User: This nanobody is meant to bind a single-stranded DNA-binding protein from Actinomycetes. How does it sit?

Target: MSTSEHAAAPPSALGDNDDCNAIALRGRLSGEVEFREIPSGSTVAVWRLVVRRTTRDLNSSVTVDTIDCESFSKQVMRSAGRWSDGDRVEVEGALRRRFWQTPAGARSRYVVDVRAARKGAVRRET

Starting nanobody: QVQLQESGGGLVQPGGSLRLSCAASGFTSSIKSMRWYRQAPGEEREFVAFISFEVDLINYADSVKGRFTISRDNGKNTLYLQMNSLKPEDTAVYFCVAIIGMDDKSWGQGTQVTVSS

Structure prediction before any mutation:
């Protein structure tokens, strides 16, 4: 008994591998959103999202993660222009590792490349 | 350091207009964007309008879109908020804010706008 794998469509189509890189976060904006022009002339929005941990790290007293976010999406940037420090924000995107050179050598950091974002419900205090 | 001075507030009838000004001084070249906020008594501060100095981006709160216009004067580091078709709900202290960085901002002292029949 043989399989029909040989009849499958060619794997050469863009985005037809099994790899997955999907990030969804909900947290609070820490500080203000910045809008920057990169050397290519494109605009990027950058911000920090604070996300509380549900389980403590065994070797750390840290209770939150501060996650670097960026977006090149015009729709996300339009939304982000309205956000204020402390707003609840939901984001969806992909994890990216960015590299750059400094006099002290190559540096890198992880950032969420946000493709969809929305402001959450208004903050409620009891 | 950046210092902000608002002006142009006052009392106006419903349907009237006001233009708020926010003059920036000090290290004004460090300003990346500016905002207007407003706060009514007993309420939380509310976003009104945003303009970036770094990119071509302007944003408004839905409640003021089409009625308010944010702009700035060329070469004078002055921000404006033109407020048309004013409603009693627009009554608040209006604050100008300069954004220098993610953790660095300066607030004006505010100017009172009162819309009353």
């Amino acid at each position: 008994m043989s399989t029909s794998e040989h009849a499958a469509a060619p794997p050469s189509a863009l985005g037809d591998n099994d790899d997955c890189n999907a990030i969804a976060l909900r947290g609070r904006l820490s500080g203000e959103v910045e809008f920057r022009e990169i050397p290519s002339g494109s605009t990027v929005a950058v911000w920090r999202l604070v996300v509380r941990r549900t389980t403590r790290d065994l070797n750390s007293s840290v209770t939150v993660d501060t996650i670097d976010c960026e977006s090149f999406s015009k729709q996300v940037m339009r939304s982000a222009g309205r956000w204020s420090d402390g707003d609840r924000v939901e984001v969806e995107g992909a994890l990216r590792r960015r590299f750059w050179q400094t006099p002290a050598g190559a540096r890198s950091r992880y950032v969420v490349d946000v493709r969809a974002a929305r402001k959450g419900a208004v903050r409620r205090e009891t | 350091q950046v210092q902000l001075q608002e002006s142009g507030g006052g009392l106006v009838q419903p349907g009237g207009s006001l233009r708020l000004s926010c003059a920036a001084s000090g290290f004004t070249s460090s300003i990346k964007s500016m905002r207007w906020y407003r706060q009514a008594p007993g309420e939380e501060r509310e976003f009104v309008a945003f303009i970036s100095f770094e990119v071509d981006l302007i944003n408004y709160a839905d409640s003021v879109k089409g009625r308010f216009t944010i702009s700035r004067d060329n070469g004078k580091n002055t921000l404006y908020l033109q407020m048309n078709s004013l409603k009693p709900e627009d009554t608040a202290v209006y604050f100008c804010v300069a954004i220098i960085g993610m953790d660095d901002k300066s607030w004006g002292q505010g100017t009172q706008v009162t819309v009353s029949s």

Advisor: Every structure and ranking here is computed, so any statement about binding is a prediction, not a measurement. Numbering is sequential along each chain, not by an antibody scheme.

The nanobody's CDR2 and nearby framework cover target Phe35 and the helix bearing Arg78, Gly81 and Arg82. CDR3 lies along target Glu32, Glu34 and Val46 through Arg48, while CDR1's Arg35 forms a salt bridge with target Glu32.

User: Taking this as the template, what does swapping its Phe53 to Tyr do?

Advisor: Phe53 has no steady target contact, yet the mutant ranks higher and becomes the template. Tyr53 has none either. Binder Arg35 and Asn59 gain contacts with target Gly81, so any benefit seems indirect.

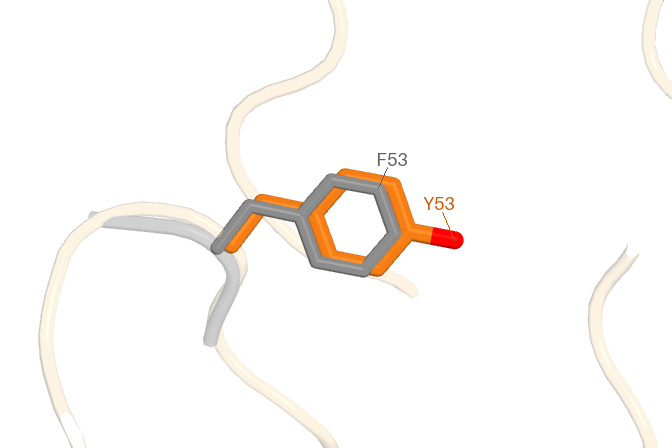
Phe53 to Tyr, with the old side chain gray and the new orange; target residues, blue elsewhere, are too distant to draw. Here and below, any dashes link polar atoms that lie close in one sampled model; some don't hold up in repeat predictions, and the text doesn't count them.

User: What about Ser52 to Ile with Asn59 to Asp?

Advisor: Ser52 grazes target Phe35; Asn59 hydrogen-bonds to target Arg78's backbone and touches Gly81. The pair ranks higher, and both are kept. In a shifted pose, Ile52 packs against target Phe35 and Met77, while Asp59 meets Arg78 and salt-bridges Arg82. Hydrophobic burial and charge pairing could each help.

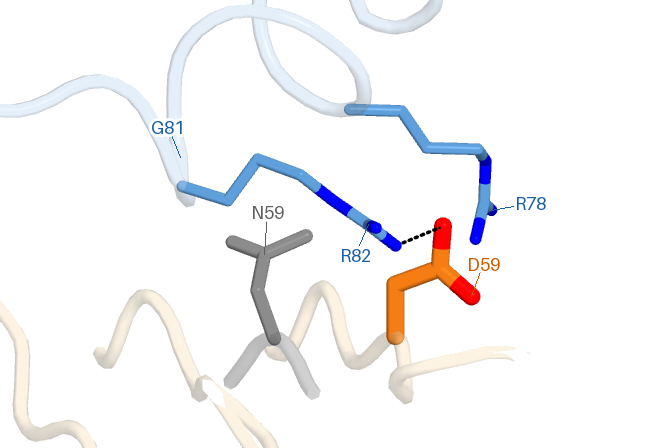
Asn59 to Asp, with target Arg78, Gly81 and Arg82.

User: And Ile99 to Leu?

Advisor: Ile99 rests against target Glu32. The ranking holds level, so the template stays. Leucine makes the same contact, suggesting either shape fits.

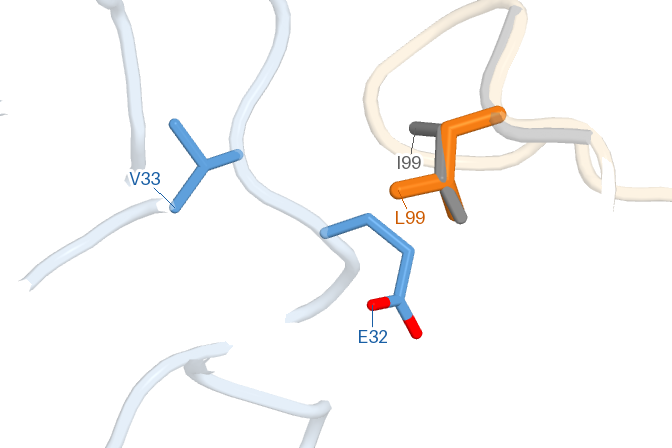
Ile99 to Leu, with target Glu32 and Val33.

User: Arg35 to Tyr?

Advisor: Arg35 pairs with target Glu32, touches Arg82, and hydrogen-bonds to Ser84 and the Gly81 and Trp83 backbones. This mutant ranks lower. Tyrosine keeps only the Gly81 bond, probably lacking the charge and flexibility this polar site favors.

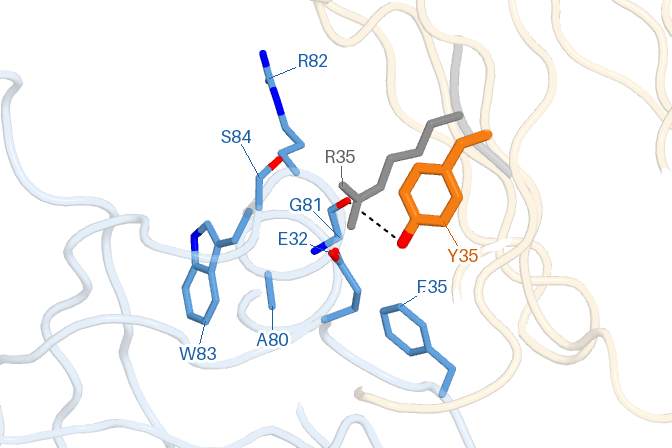
Arg35 to Tyr, with target Glu32 and Ala80 through Ser84.

User: Phe50 to Tyr, together with Asp59 to Gln?

Advisor: Phe50 lies against target Arg78, Gly81 and Arg82; Asp59 touches Arg78 and pairs with Arg82. Together the swaps rank far lower. Tyr50 hydrogen-bonds to Arg78's backbone, but neutral Gln59 loses the salt bridge. Either swap could be responsible.

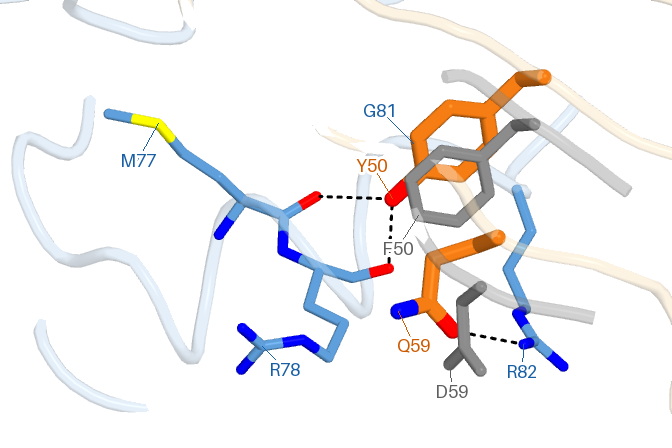
Phe50 to Tyr and Asp59 to Gln, with target Met77, Arg78, Gly81 and Arg82.

User: How does Leu57 to Lys fare?

Advisor: Leu57 nestles against target Met77 and Arg78. Lysine ranks far lower, and no reliable pose emerges. It plausibly disrupts hydrophobic packing and brings positive charge near target Lys74 and Arg78.

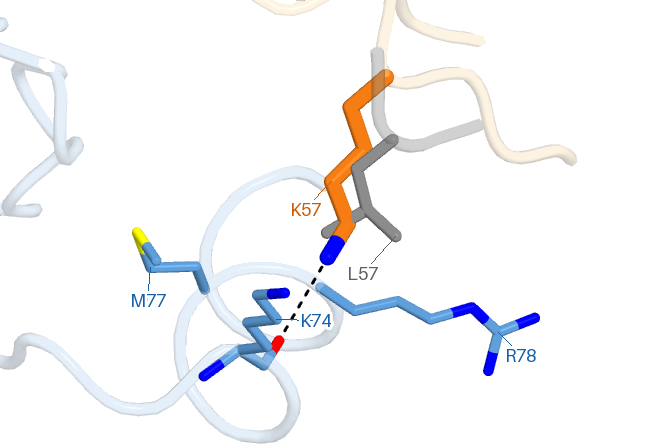
Leu57 to Lys, with target Lys74, Met77 and Arg78.

User: Ile52 to Leu?

Advisor: Ile52 touches target Phe35 and Met77. The swap ranks lower. Leucine reaches both, but binder Ser33, Arg35 and Val55 each lose a contact, hinting that isoleucine's shape seats the surrounding residues better.

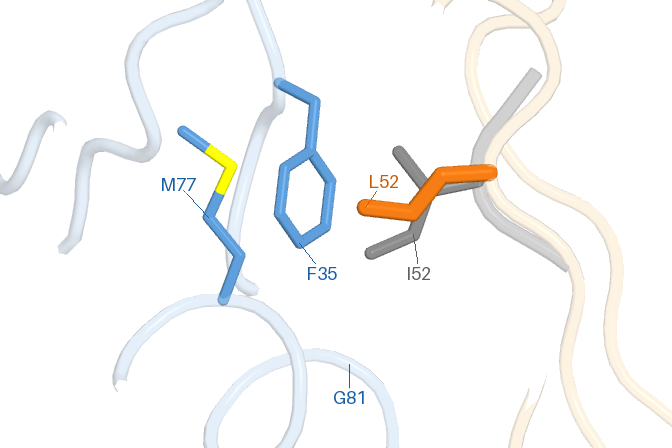
Ile52 to Leu, with target Phe35, Met77 and Gly81.

User: Leu57 to Tyr?

Advisor: In place of leucine against target Met77 and Arg78, tyrosine ranks far lower. It keeps only Arg78, and binder Lys32 and Ser33 leave target Phe35. As with lysine, leucine's compact, nonpolar fit is probably missed.

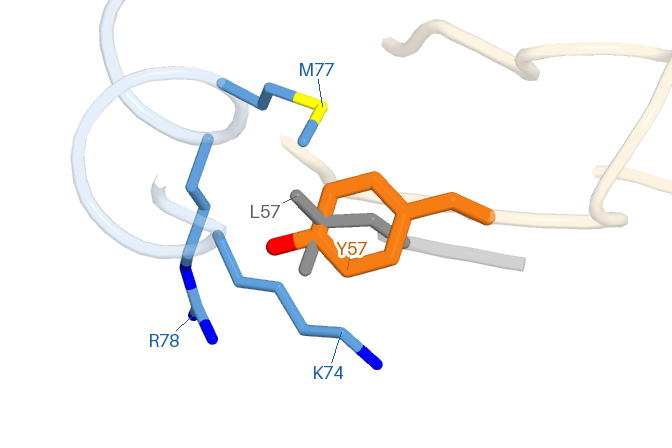
Leu57 to Tyr, with target Lys74, Met77 and Arg78.

User: What happens with Phe50 to Gly?

Advisor: Removing the ring that covers target Arg78, Gly81 and Arg82 puts the mutant far lower. Glycine makes no lasting contact, likely leaving a gap against the helix.

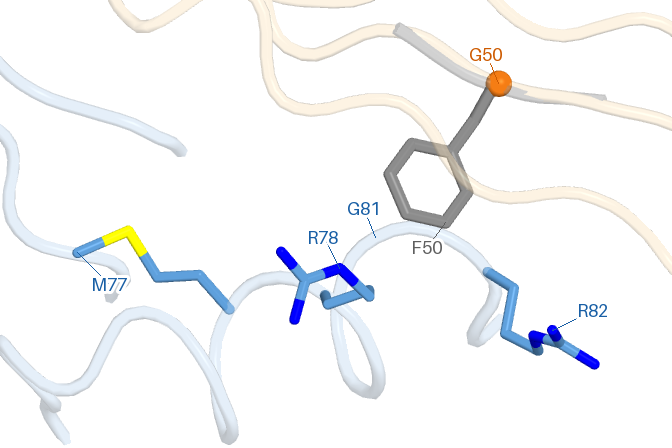
Phe50 to Gly, with target Met77, Arg78, Gly81 and Arg82.

User: Ile52 to Phe plus Ile99 to Leu?

Advisor: Ile52 contacts target Phe35 and Met77, and Ile99 target Glu32. The combination ranks far lower, without a trustworthy pose. Since Leu99 alone is neutral, suspicion falls on Phe52, perhaps too bulky for a shape-sensitive site.

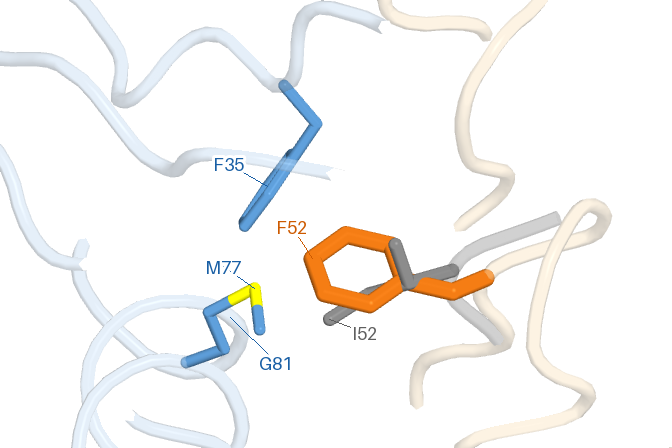
Ile52 to Phe, with target Phe35, Met77 and Gly81.

User: Ile58 to Thr?

Advisor: Ile58 hydrogen-bonds through its backbone to target Arg78. Threonine ranks higher and joins the template. It makes the same bond, so the contacts don't explain the gain.

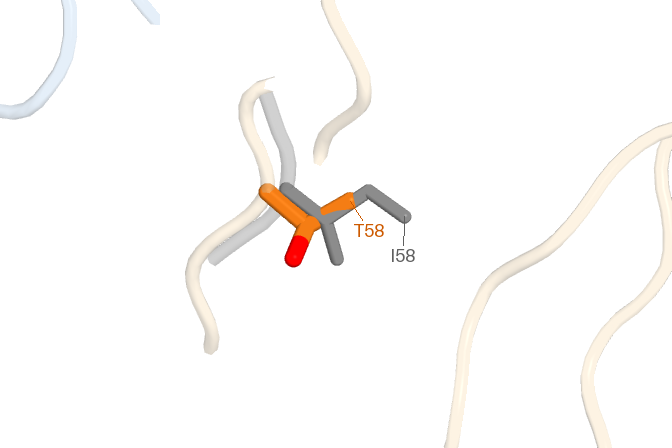
Ile58 to Thr, with no target residue near enough to draw.

User: Glu54 to Asp?

Advisor: Glu54 touches target Glu37, a like charge. The mutant ranks about the same and isn't kept. Shorter aspartate loses the packing but stays near Glu37, so any repulsion presumably remains.

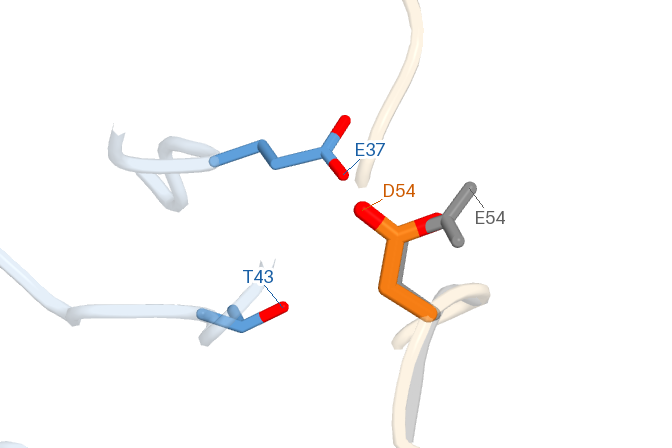
Glu54 to Asp, with target Glu37 and Thr43.

User: And Gly101 to Ile?

Advisor: Gly101 only brushes target Glu32 and Glu34. Here the ranking falls far lower. Isoleucine packs against Glu34, while binder Arg35 trades target Arg82 for a Glu32 salt bridge. CDR3 may need glycine's small size or backbone freedom.

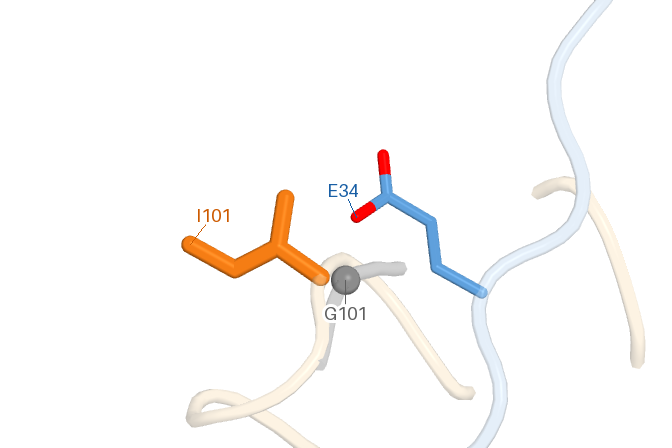
Gly101 to Ile, with target Glu34.

User: Arg35 to Lys?

Advisor: In this template, Arg35 hydrogen-bonds to target Gly81, Trp83 and Ser84 and touches Arg82. Lysine ranks about level, so arginine stays. Lys35 keeps the Trp83 backbone bond and salt-bridges target Glu32, suggesting either flexible cation serves.

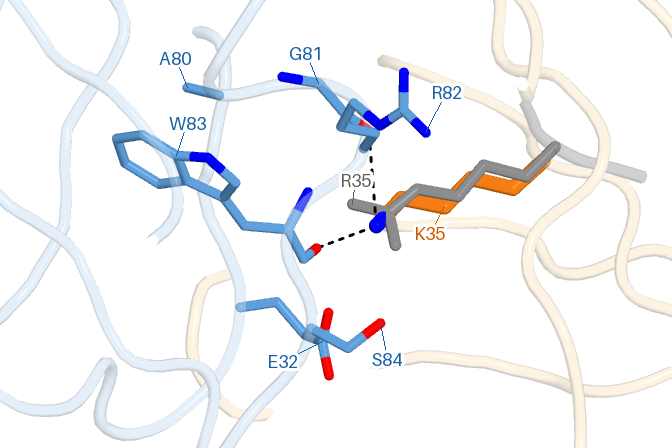
Arg35 to Lys, with target Glu32 and Ala80 through Ser84.

User: Glu54 to Asp with Ile100 to Tyr?

Advisor: Glu54 sits against target Glu37, and Ile100 skims Glu34. Neither is kept, as the ranking is essentially unchanged. Asp54 touches target Thr43 but remains near Glu37, and Tyr100 also just skims Glu34, so both positions look peripheral.

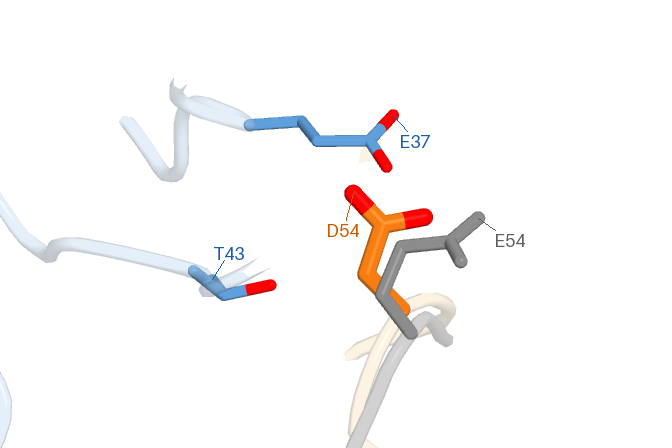
Glu54 to Asp, with target Glu37 and Thr43.

User: Phe50 to Thr with Asp59 to Trp?

Advisor: These replace the ring on the target helix and Arg82's salt-bridge partner. The mutant ranks far lower. The pose shifts, Thr50 scarcely reaches target Gly81, and Trp59 spreads across Phe35 and the helix. Its broad contact apparently cannot offset the losses, though blame can't be divided.

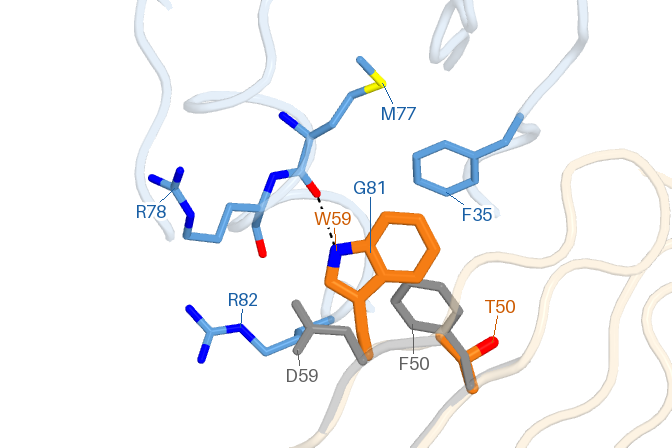
Asp59 to Trp and Phe50 to Thr, with the old binder laid onto the new pose, beside target Phe35, Met77, Arg78, Gly81 and Arg82.

User: Phe50 to Leu?

Advisor: Phe50 spans target Arg78, Gly81 and Arg82, and its replacement ranks far lower. Leucine misses Arg78, and binder Leu57 slips off target Met77. Hydrophobicity alone seems insufficient; the flat ring probably matters.

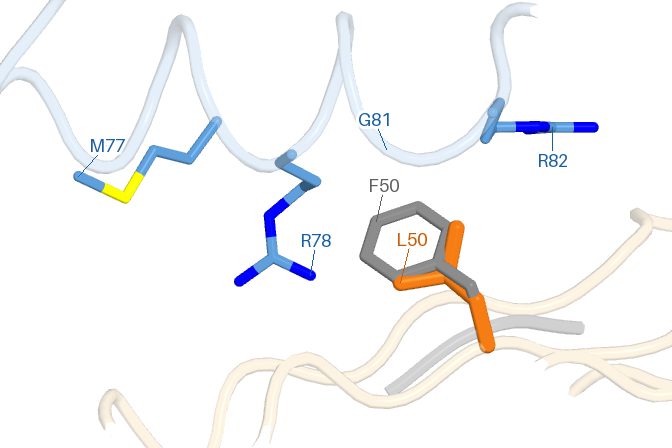
Phe50 to Leu, with target Met77, Arg78, Gly81 and Arg82.

User: Ser33 to Ile?

Advisor: Ser33 touches target Phe35. The mutant ranks neither higher nor lower, leaving the template alone. Isoleucine also reaches target Gly81, evidently to little effect.

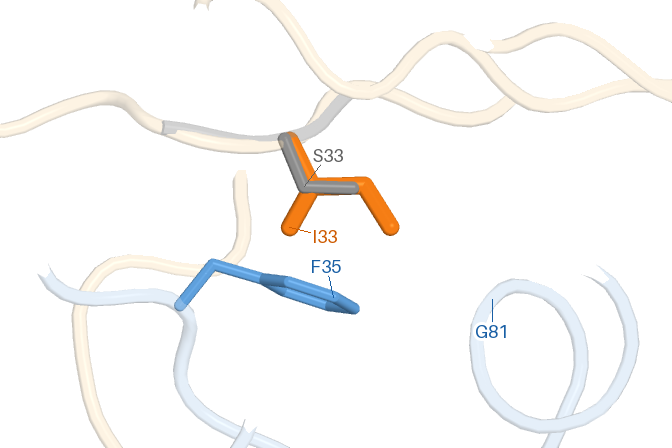
Ser33 to Ile, with target Phe35 and Gly81.

User: Which design comes out best?

Advisor: The template carrying Ser52 to Ile, Phe53 to Tyr, Ile58 to Thr and Asn59 to Asp. It ranks far higher than the start, with a confidently predicted interface.

Final nanobody: QVQLQESGGGLVQPGGSLRLSCAASGFTSSIKSMRWYRQAPGEEREFVAFIIYEVDLTDYADSVKGRFTISRDNGKNTLYLQMNSLKPEDTAVYFCVAIIGMDDKSWGQGTQVTVSS

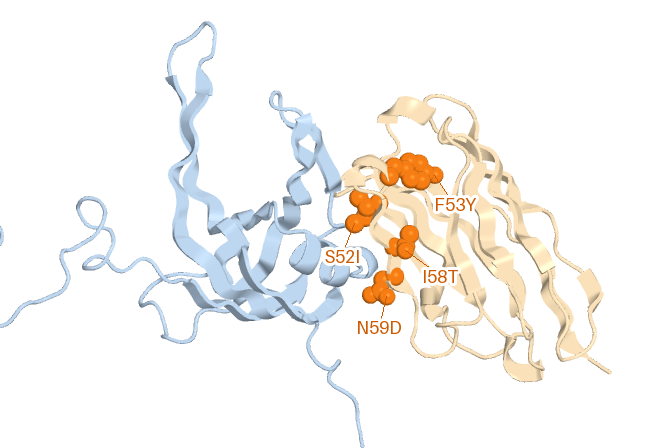
The final complex, with the target pale blue, the binder pale orange and changed side chains as orange spheres.

User: What does this target want from a binder?

Advisor: The predictions favor closely fitted hydrophobic side chains in CDR2: Phe50 against the target helix at Gly81, Ile52 on target Phe35 and Met77, and Leu57 on Met77 and Arg78. Around them, they favor arginine or lysine at binder position 35, and probably Asp59 opposite target Arg82, though it is never varied alone. Tyr53 and Thr58 help for unclear reasons.

In CDR3, Met102 holds the target's strands, while Asp103 and Lys105 pair with target Arg48 and Glu32; all go untested. Binder positions 33, 54, 99 and 100 tolerate the swaps tried.

The predictions argue against shrinking Phe50, reshaping Ile52, putting lysine or tyrosine at 57, using tyrosine at 35, or adding bulk at Gly101.